Mutations in a minibinder against a DPH-type MB domain-containing protein

The target was a DPH-type MB domain-containing protein from Paenibacillaceae.

Target sequence: MWQLRIYDMKHFWDGNYHLMELVKEVSEEPEKDCIYEIDGKTYRWCAISPENKVIGVKEISLNREPEEEDDDEFKCPYCGNVYEDAWELSSDEDRIECPCCGSEIEYEKDVSITYTVSPVKMSPIVTL

Starting binder sequence: GRHKTVWVPISKDATMPEIKRKSEEALAEANKENPDPEKFYIDFSIQKEKDGQPYIILFLKKN

Predicted starting complex, target first:
Amino acid sequence: MWQLRIYDMKHFWDGNYHLMELVKEVSEEPEKDCIYEIDGKTYRWCAISPENKVIGVKEISLNREPEEEDDDEFKCPYCGNVYEDAWELSSDEDRIECPCCGSEIEYEKDVSITYTVSPVKMSPIVTL
Amino acid sequence: GRHKTVWVPISKDATMPEIKRKSEEALAEANKENPDPEKFYIDFSIQKEKDGQPYIILFLKKN
Repeated sequence: MWQLRIYDMKHFWDGNYHLMELVKEVSEEPEKDCIYEIDGKTYRWCAISPENKVIGVKEISLNREPEEEDDDEFKCPYCGNVYEDAWELSSDEDRIECPCCGSEIEYEKDVSITYTVSPVKMSPIVTL
Repeated sequence: GRHKTVWVPISKDATMPEIKRKSEEALAEANKENPDPEKFYIDFSIQKEKDGQPYIILFLKKN
């Protein structure tokens, strides 16, 4: 039997699988790198130990009716994860896979430039 | 930033101790480059394969 357990990274790394809450048992290895729906909740596949037949899963929110958002933060419309390093994204690319939930998202990067200019020292003035 | 995502390449045969070590090294590297007294911690991670290369994706946060 394969066990889906609530992912705790430290317990998973230390091999303490029994400390993670059991969510579901299944007879065969389920699909990897996906989202599971179990009893009305959605879970992201996070990690696998094939030797112990354990999969770590994380409960996530999933918006199944996502809408386009125009915002000053880059947020996945499906899972709500915020990407503060999105400013590094190329203006010539328009699609990525959300690393959190795995969904494909499309973006358009708008860049505006402003200047803060501060006085420091006035040039000398000579009266003639 | 308060959040950072780091993709750490791992071998196909990586053991849990190896994944832990590489994850802790990547965290230390992120904190070495970070001038802020408040340091990153690993919030969670996801195993991922992209173009045949396995990774551990780290989601770093500050309190």

All structures and binding effects described here were predicted by computation, and none was measured in the laboratory.

1. The first variant carried I46→T and K48→I in the binder's second strand. I46 had packed against target R44, C46 and C100, while K48 had formed salt bridges with target D33 and E97. Binding under these mutations was predicted to be severely impaired, and the starting design remained the parent, the best design so far. No reliable complex emerged. Lost nonpolar packing, lost charge pairing or both could have been responsible.

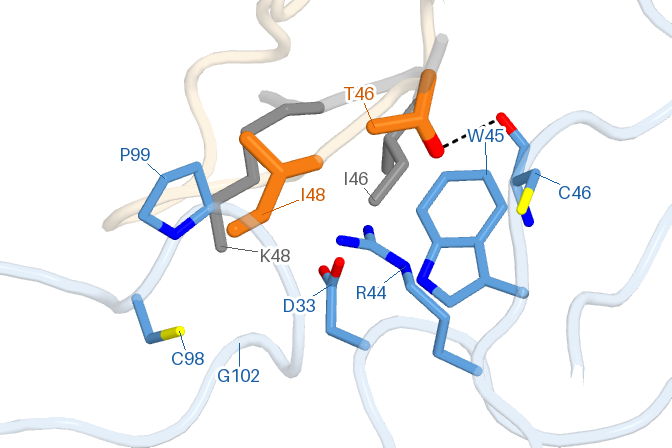
I46→T and K48→I near target D33, R44, C46 and P99, with old side chains in gray, new ones in orange and target residues in blue. These views use one predicted model apiece and draw its polar contacts as dashes; some don't hold up in repeat predictions, and the text doesn't count them.

2. F44→M and S45→L in the second strand were combined with I57→D in the third. The original residues had, respectively, packed on target K58, hydrogen-bonded to target Y7 and rested on target P99. The prediction was for much weaker binding than the parent's, and the variant was discarded. Its placement was uncertain, but leucine cannot make serine's side-chain hydrogen bond, and aspartate is a poor partner for a proline ring.

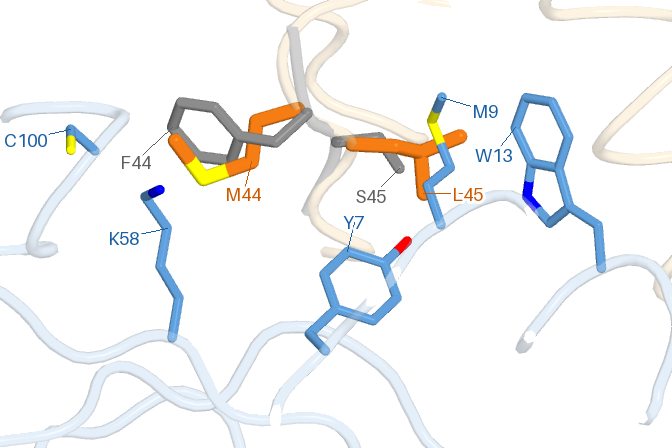
S45→L and F44→M, laid onto the parent's pose, near target Y7, M9, W13 and K58.

3. A30→V altered a helix residue with no steady target contact, while S45→L and I46→R replaced the partners of target Y7 and of target R44, C46 and C100. The variant's predicted affinity was far lower than the parent's, and it was dropped. No dependable binding mode was found. Arginine may have been unsuitable because it brought positive charge to a packing site beside target R44.

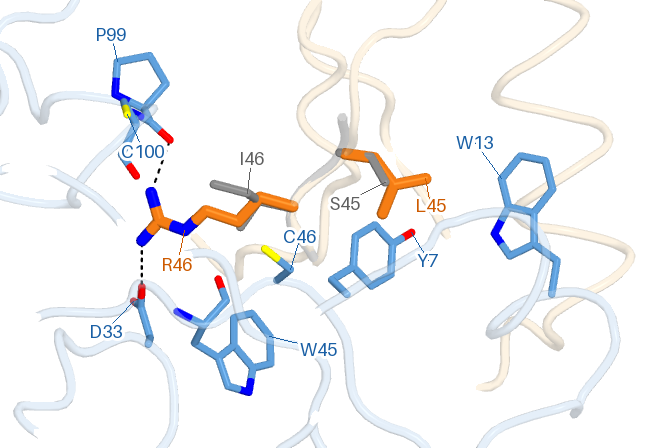
I46→R and S45→L near target Y7, W13, C46 and C100.

4. I19→L changed a helix residue that had only grazed target W13, and F59→W enlarged a third-strand residue lying on target P99 and C100. The prediction pointed to a loss of affinity, so the parent was retained. L19 made no steady contact, and W59 kept P99 but lost C100. The larger ring perhaps fitted this loop less well, although its effect was not isolated.

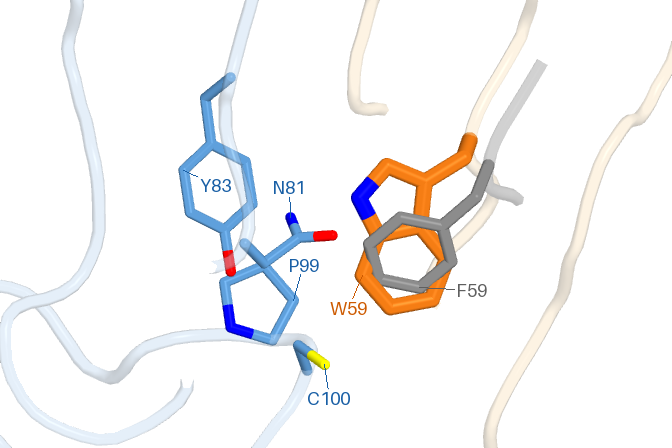
F59→W near target N81, Y83, P99 and C100.

5. K32→E in the helix and P54→Q in the third strand changed two binder residues without steady target contacts. Binding under these mutations was predicted to be improved, and the variant became the parent. Neither new residue engaged the target, so the contacts did not explain the gain. Replacing proline, which lacks a backbone NH, may have steadied the strand.

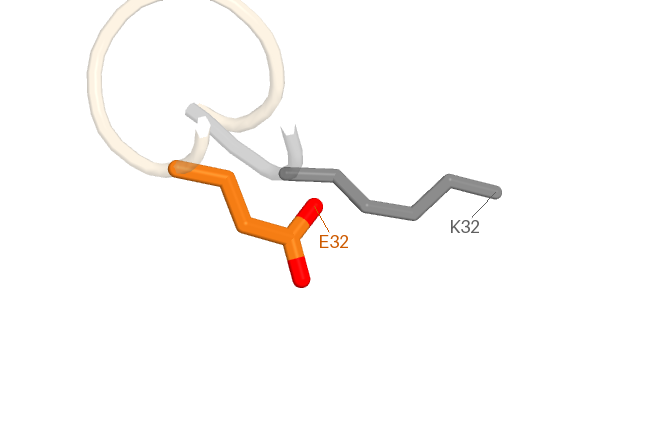
K32→E, with no target residue close enough to be drawn.

6. F44→N replaced the ring lying on target K58, and K48→R replaced the lysine paired with target D33 and E97. Computed binding was greatly weakened relative to the parent, which stayed in place. N44 only brushed the target, and R48 exchanged both salt bridges for a hydrogen bond to the backbone of target C101. Binder I46 also lost target R44 and C100. Keeping the positive charge thus did not preserve the salt bridges, at least alongside N44.

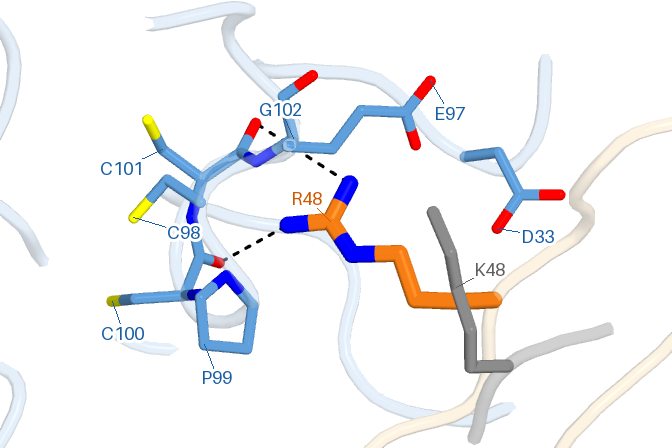
K48→R near target D33, E97 and C101.

7. F44→E and I46→L altered the residues packed on target K58 and on target R44, C46 and C100. Compared with the parent, the variant had lower predicted affinity and was not kept. E44 lay against target Y7 instead of pairing with K58, and L46 gained Y7 but lost C100. Binder K48 no longer packed on target D33. Despite new backbone hydrogen bonds from binder T5 and S45, the strand appeared to fit better with its original side chains.

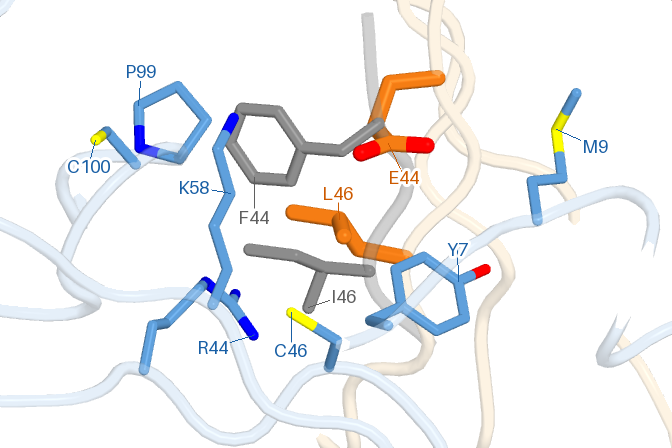
I46→L and F44→E near target Y7, R44, C46, K58 and C100.

8. K20→S shortened a helix residue that had packed on target W13 and formed a salt bridge with target D14, while F44→Q replaced the ring on target K58. The calculation indicated a large affinity loss, and the parent stood. The variant could not be placed with confidence. Removal of phenylalanine's broad nonpolar face was a plausible cause, but it could not be separated from the helix mutation.

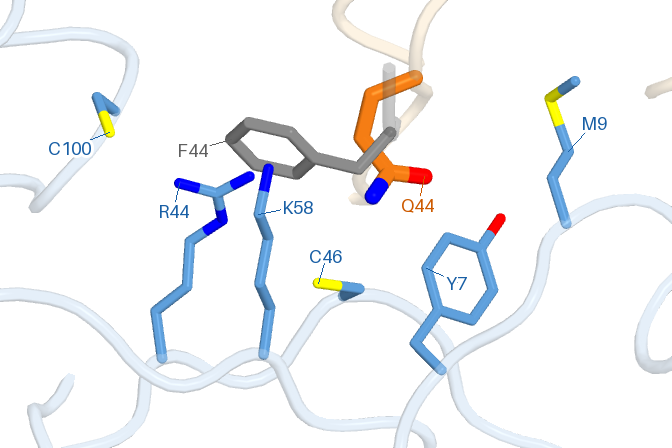
F44→Q near target Y7, M9, R44 and K58.

9. H3→M changed a first-strand residue that had packed on target E84 and made a backbone hydrogen bond with it. K20→R changed the partner of target W13 and D14. Binding was predicted to be improved, and both mutations entered the parent. M3 paired backbone to backbone with target V82 and E84, and R20 kept the lysine's contacts. Binder R2 lost its backbone hydrogen bond to target E84 but gained target V82 and a salt bridge with E73, while binder T5 packed on target Y83. Better seating of the first strand may have accounted for the gain.

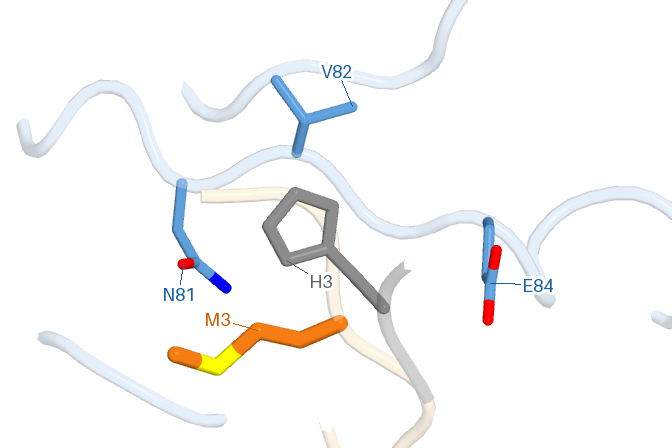
H3→M near target N81, V82 and E84.

10. M3→H restored histidine where the backbone paired with target V82 and E84, and S11→A and T15→S altered loop residues with no steady target contact. Modelled binding was stronger than the parent's, and all three mutations were carried forward. H3 kept the pairing and added a hydrogen bond to target N81. Binder R2 gained a salt bridge with target E84, although binder I19 left target W13. The pairing therefore did not require methionine, and the added polar contacts may have helped, as may the loop mutations.

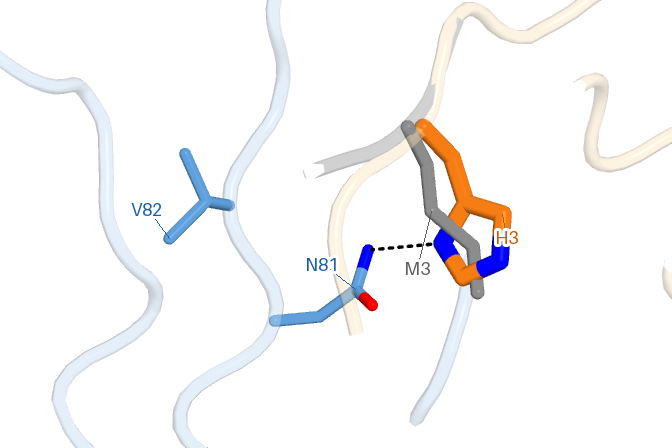
M3→H near target N81 and V82.

11. K4→L replaced a first-strand lysine that had packed on target D85 and paired with target E88, and R20→A truncated the partner of target W13 and D14. The variant's predicted affinity was about the same as that of the parent, which was retained. Both salt bridges disappeared, but L4 packed on target E84 and D85, A20 still touched W13, and binder I19 returned to that ring. Either the two bridges contributed little or the new packing compensated for them.

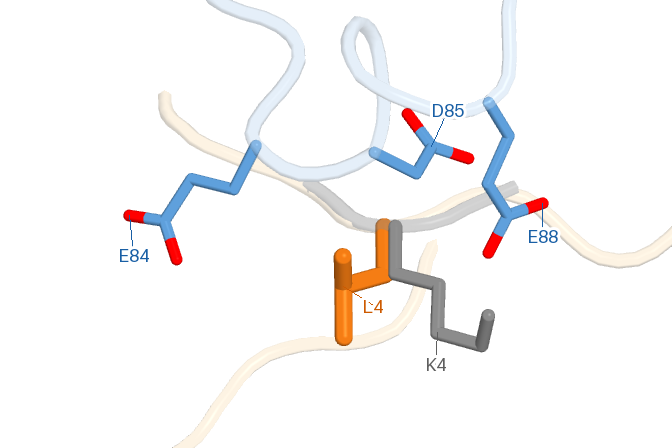
K4→L near target E84, D85 and E88.

12. R20→M, F44→Y and S45→N altered the partners of target W13 and D14, K58, and Y7, respectively. The prediction signalled a large loss of affinity, and the variant was set aside. Y44 still packed on K58, and N45 kept the Y7 hydrogen bond while reaching target M9. However, M20 had no steady contact, binder M16 lost target F12, and binder S23 lost W13. Since alanine had been tolerated at binder position 20, the helix's reduced packing seemed a likelier cause than the missing salt bridge.

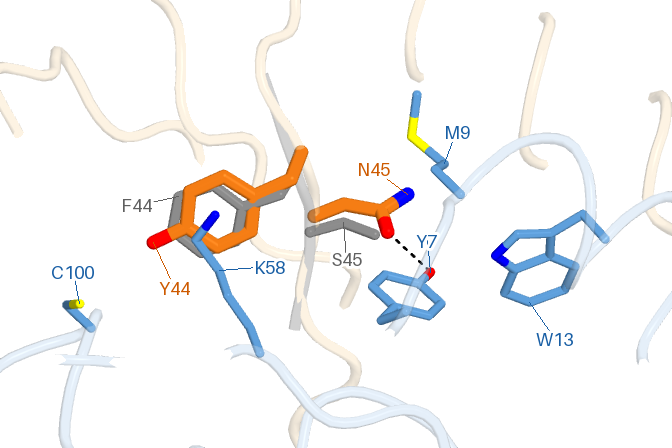
S45→N and F44→Y near target Y7, M9, W13 and K58.

13. T5→V removed the hydroxyl of a residue that had packed on target Y83 and hydrogen-bonded to target D85. K48→E reversed the charge facing target D33 and E97, and F59→R replaced the ring on target P99 and C100. Binding was predicted to be severely impaired, leaving the parent unchanged. No credible complex was obtained. Repulsion between E48 and the two acids was a likely contributor, though either other mutation could also have mattered.

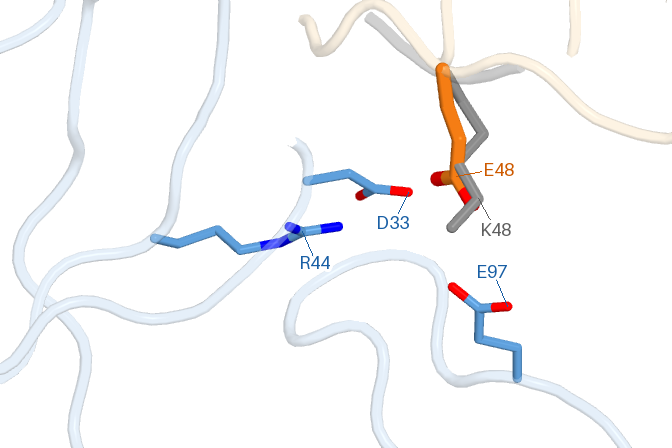
K48→E, laid onto the parent's pose, near target D33, R44 and E97.

14. T5→R and F44→M replaced the partners of target Y83 and D85 and of target K58. Q47→L changed a second-strand residue that had packed on target W45 and A47 and hydrogen-bonded to the backbones of target C46 and I48. Computed binding was far weaker than the parent's, and the variant was rejected. The binder shifted: R5 lost D85 and reached target P99, M44 made only glancing contacts, and binder G1 and R2 left target V82. L47 kept its packing and backbone pairing but lost the I48 bond, which needs a polar side chain. Several anchors had apparently loosened together.

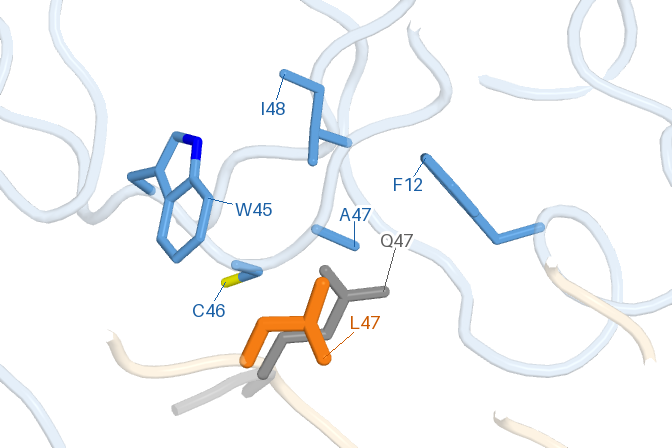
Q47→L near target W45, C46, A47 and I48.

15. T5→R was combined with S23→I in the helix and I57→M. The original residues had contacted target Y83 and D85, W13, and P99, respectively. Predicted affinity fell far below that of the parent, which again stood. No trustworthy arrangement was available to explain the result. Both variants containing R5 had fared poorly, suggesting that a long side chain suited this position less well than threonine, although it was never tested alone.

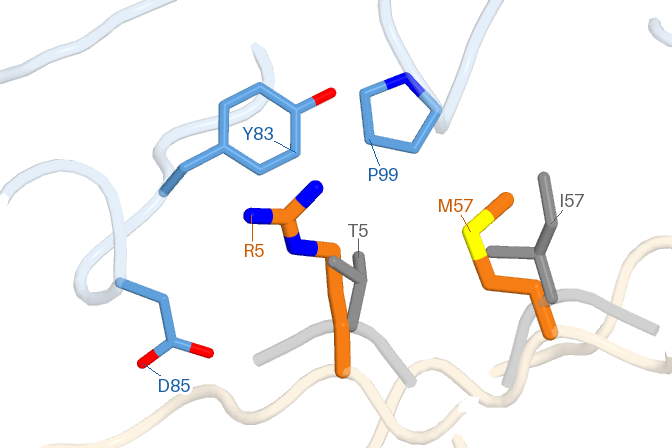
T5→R and I57→M near target Y83, D85 and P99.

16. Q47→I changed the residue spanning target W45 to I48, and I57→T changed a partner of target P99. The calculation indicated a large affinity loss, and neither mutation was adopted. I47 kept its contacts with target C46 and A47 but lost W45 and the I48 hydrogen bond, while T57 scarcely reached P99. Glutamine's amide and isoleucine's nonpolar bulk probably each suited their sites better than the replacements did.

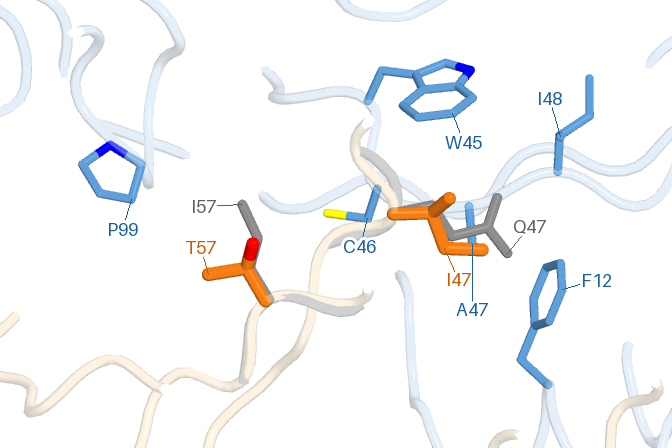
Q47→I and I57→T near target W45, C46, A47, I48 and P99.

The best design was variant 10, which differed from the start by S11→A, T15→S, K20→R, K32→E and P54→Q. Its interface was modelled with confidence, and its predicted binding was far better than that of the starting design.

Final binder sequence: GRHKTVWVPIAKDASMPEIRRKSEEALAEANEENPDPEKFYIDFSIQKEKDGQQYIILFLKKN

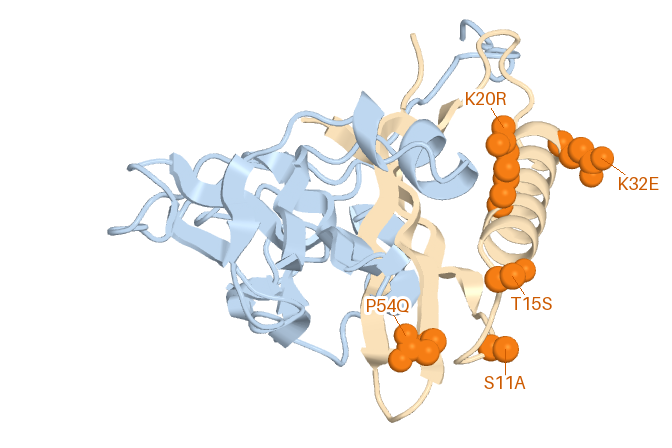
The whole final complex, with the target in pale blue, the binder in pale orange and side chains that differ from the start as orange spheres.

The predictions favored a binder that paired backbones with the target in two places: its first strand along target V82 to D85, and Q47 against target C46. In the second strand, they favored phenylalanine at 44 on target K58, serine at 45 bonded to target Y7, and isoleucine at 46 on target C46 and C100. Glutamine at 47 reached the target's I48 backbone, and lysine at 48 bridged target D33 and E97. Nonpolar binder I57 and F59 covered target P99, while binder M16, R20 and S23 lay against the target's F12 and W13 patch. In the first strand, binder R2 met target E73 and E84, and polar H3 and T5 bonded to target N81 and D85.

The salt bridges at binder positions 4 and 20 appeared replaceable when packing was maintained. By contrast, every variant that altered binder positions 5, 44 to 48, 57 or 59 had weaker predicted binding, even with conservative replacements. Because mutations always came in groups, these preferences remained inferences. Within that limit, the predictions favored keeping this core intact and avoiding charged residues at its nonpolar contacts, an acid at position 48 and a long side chain at position 5.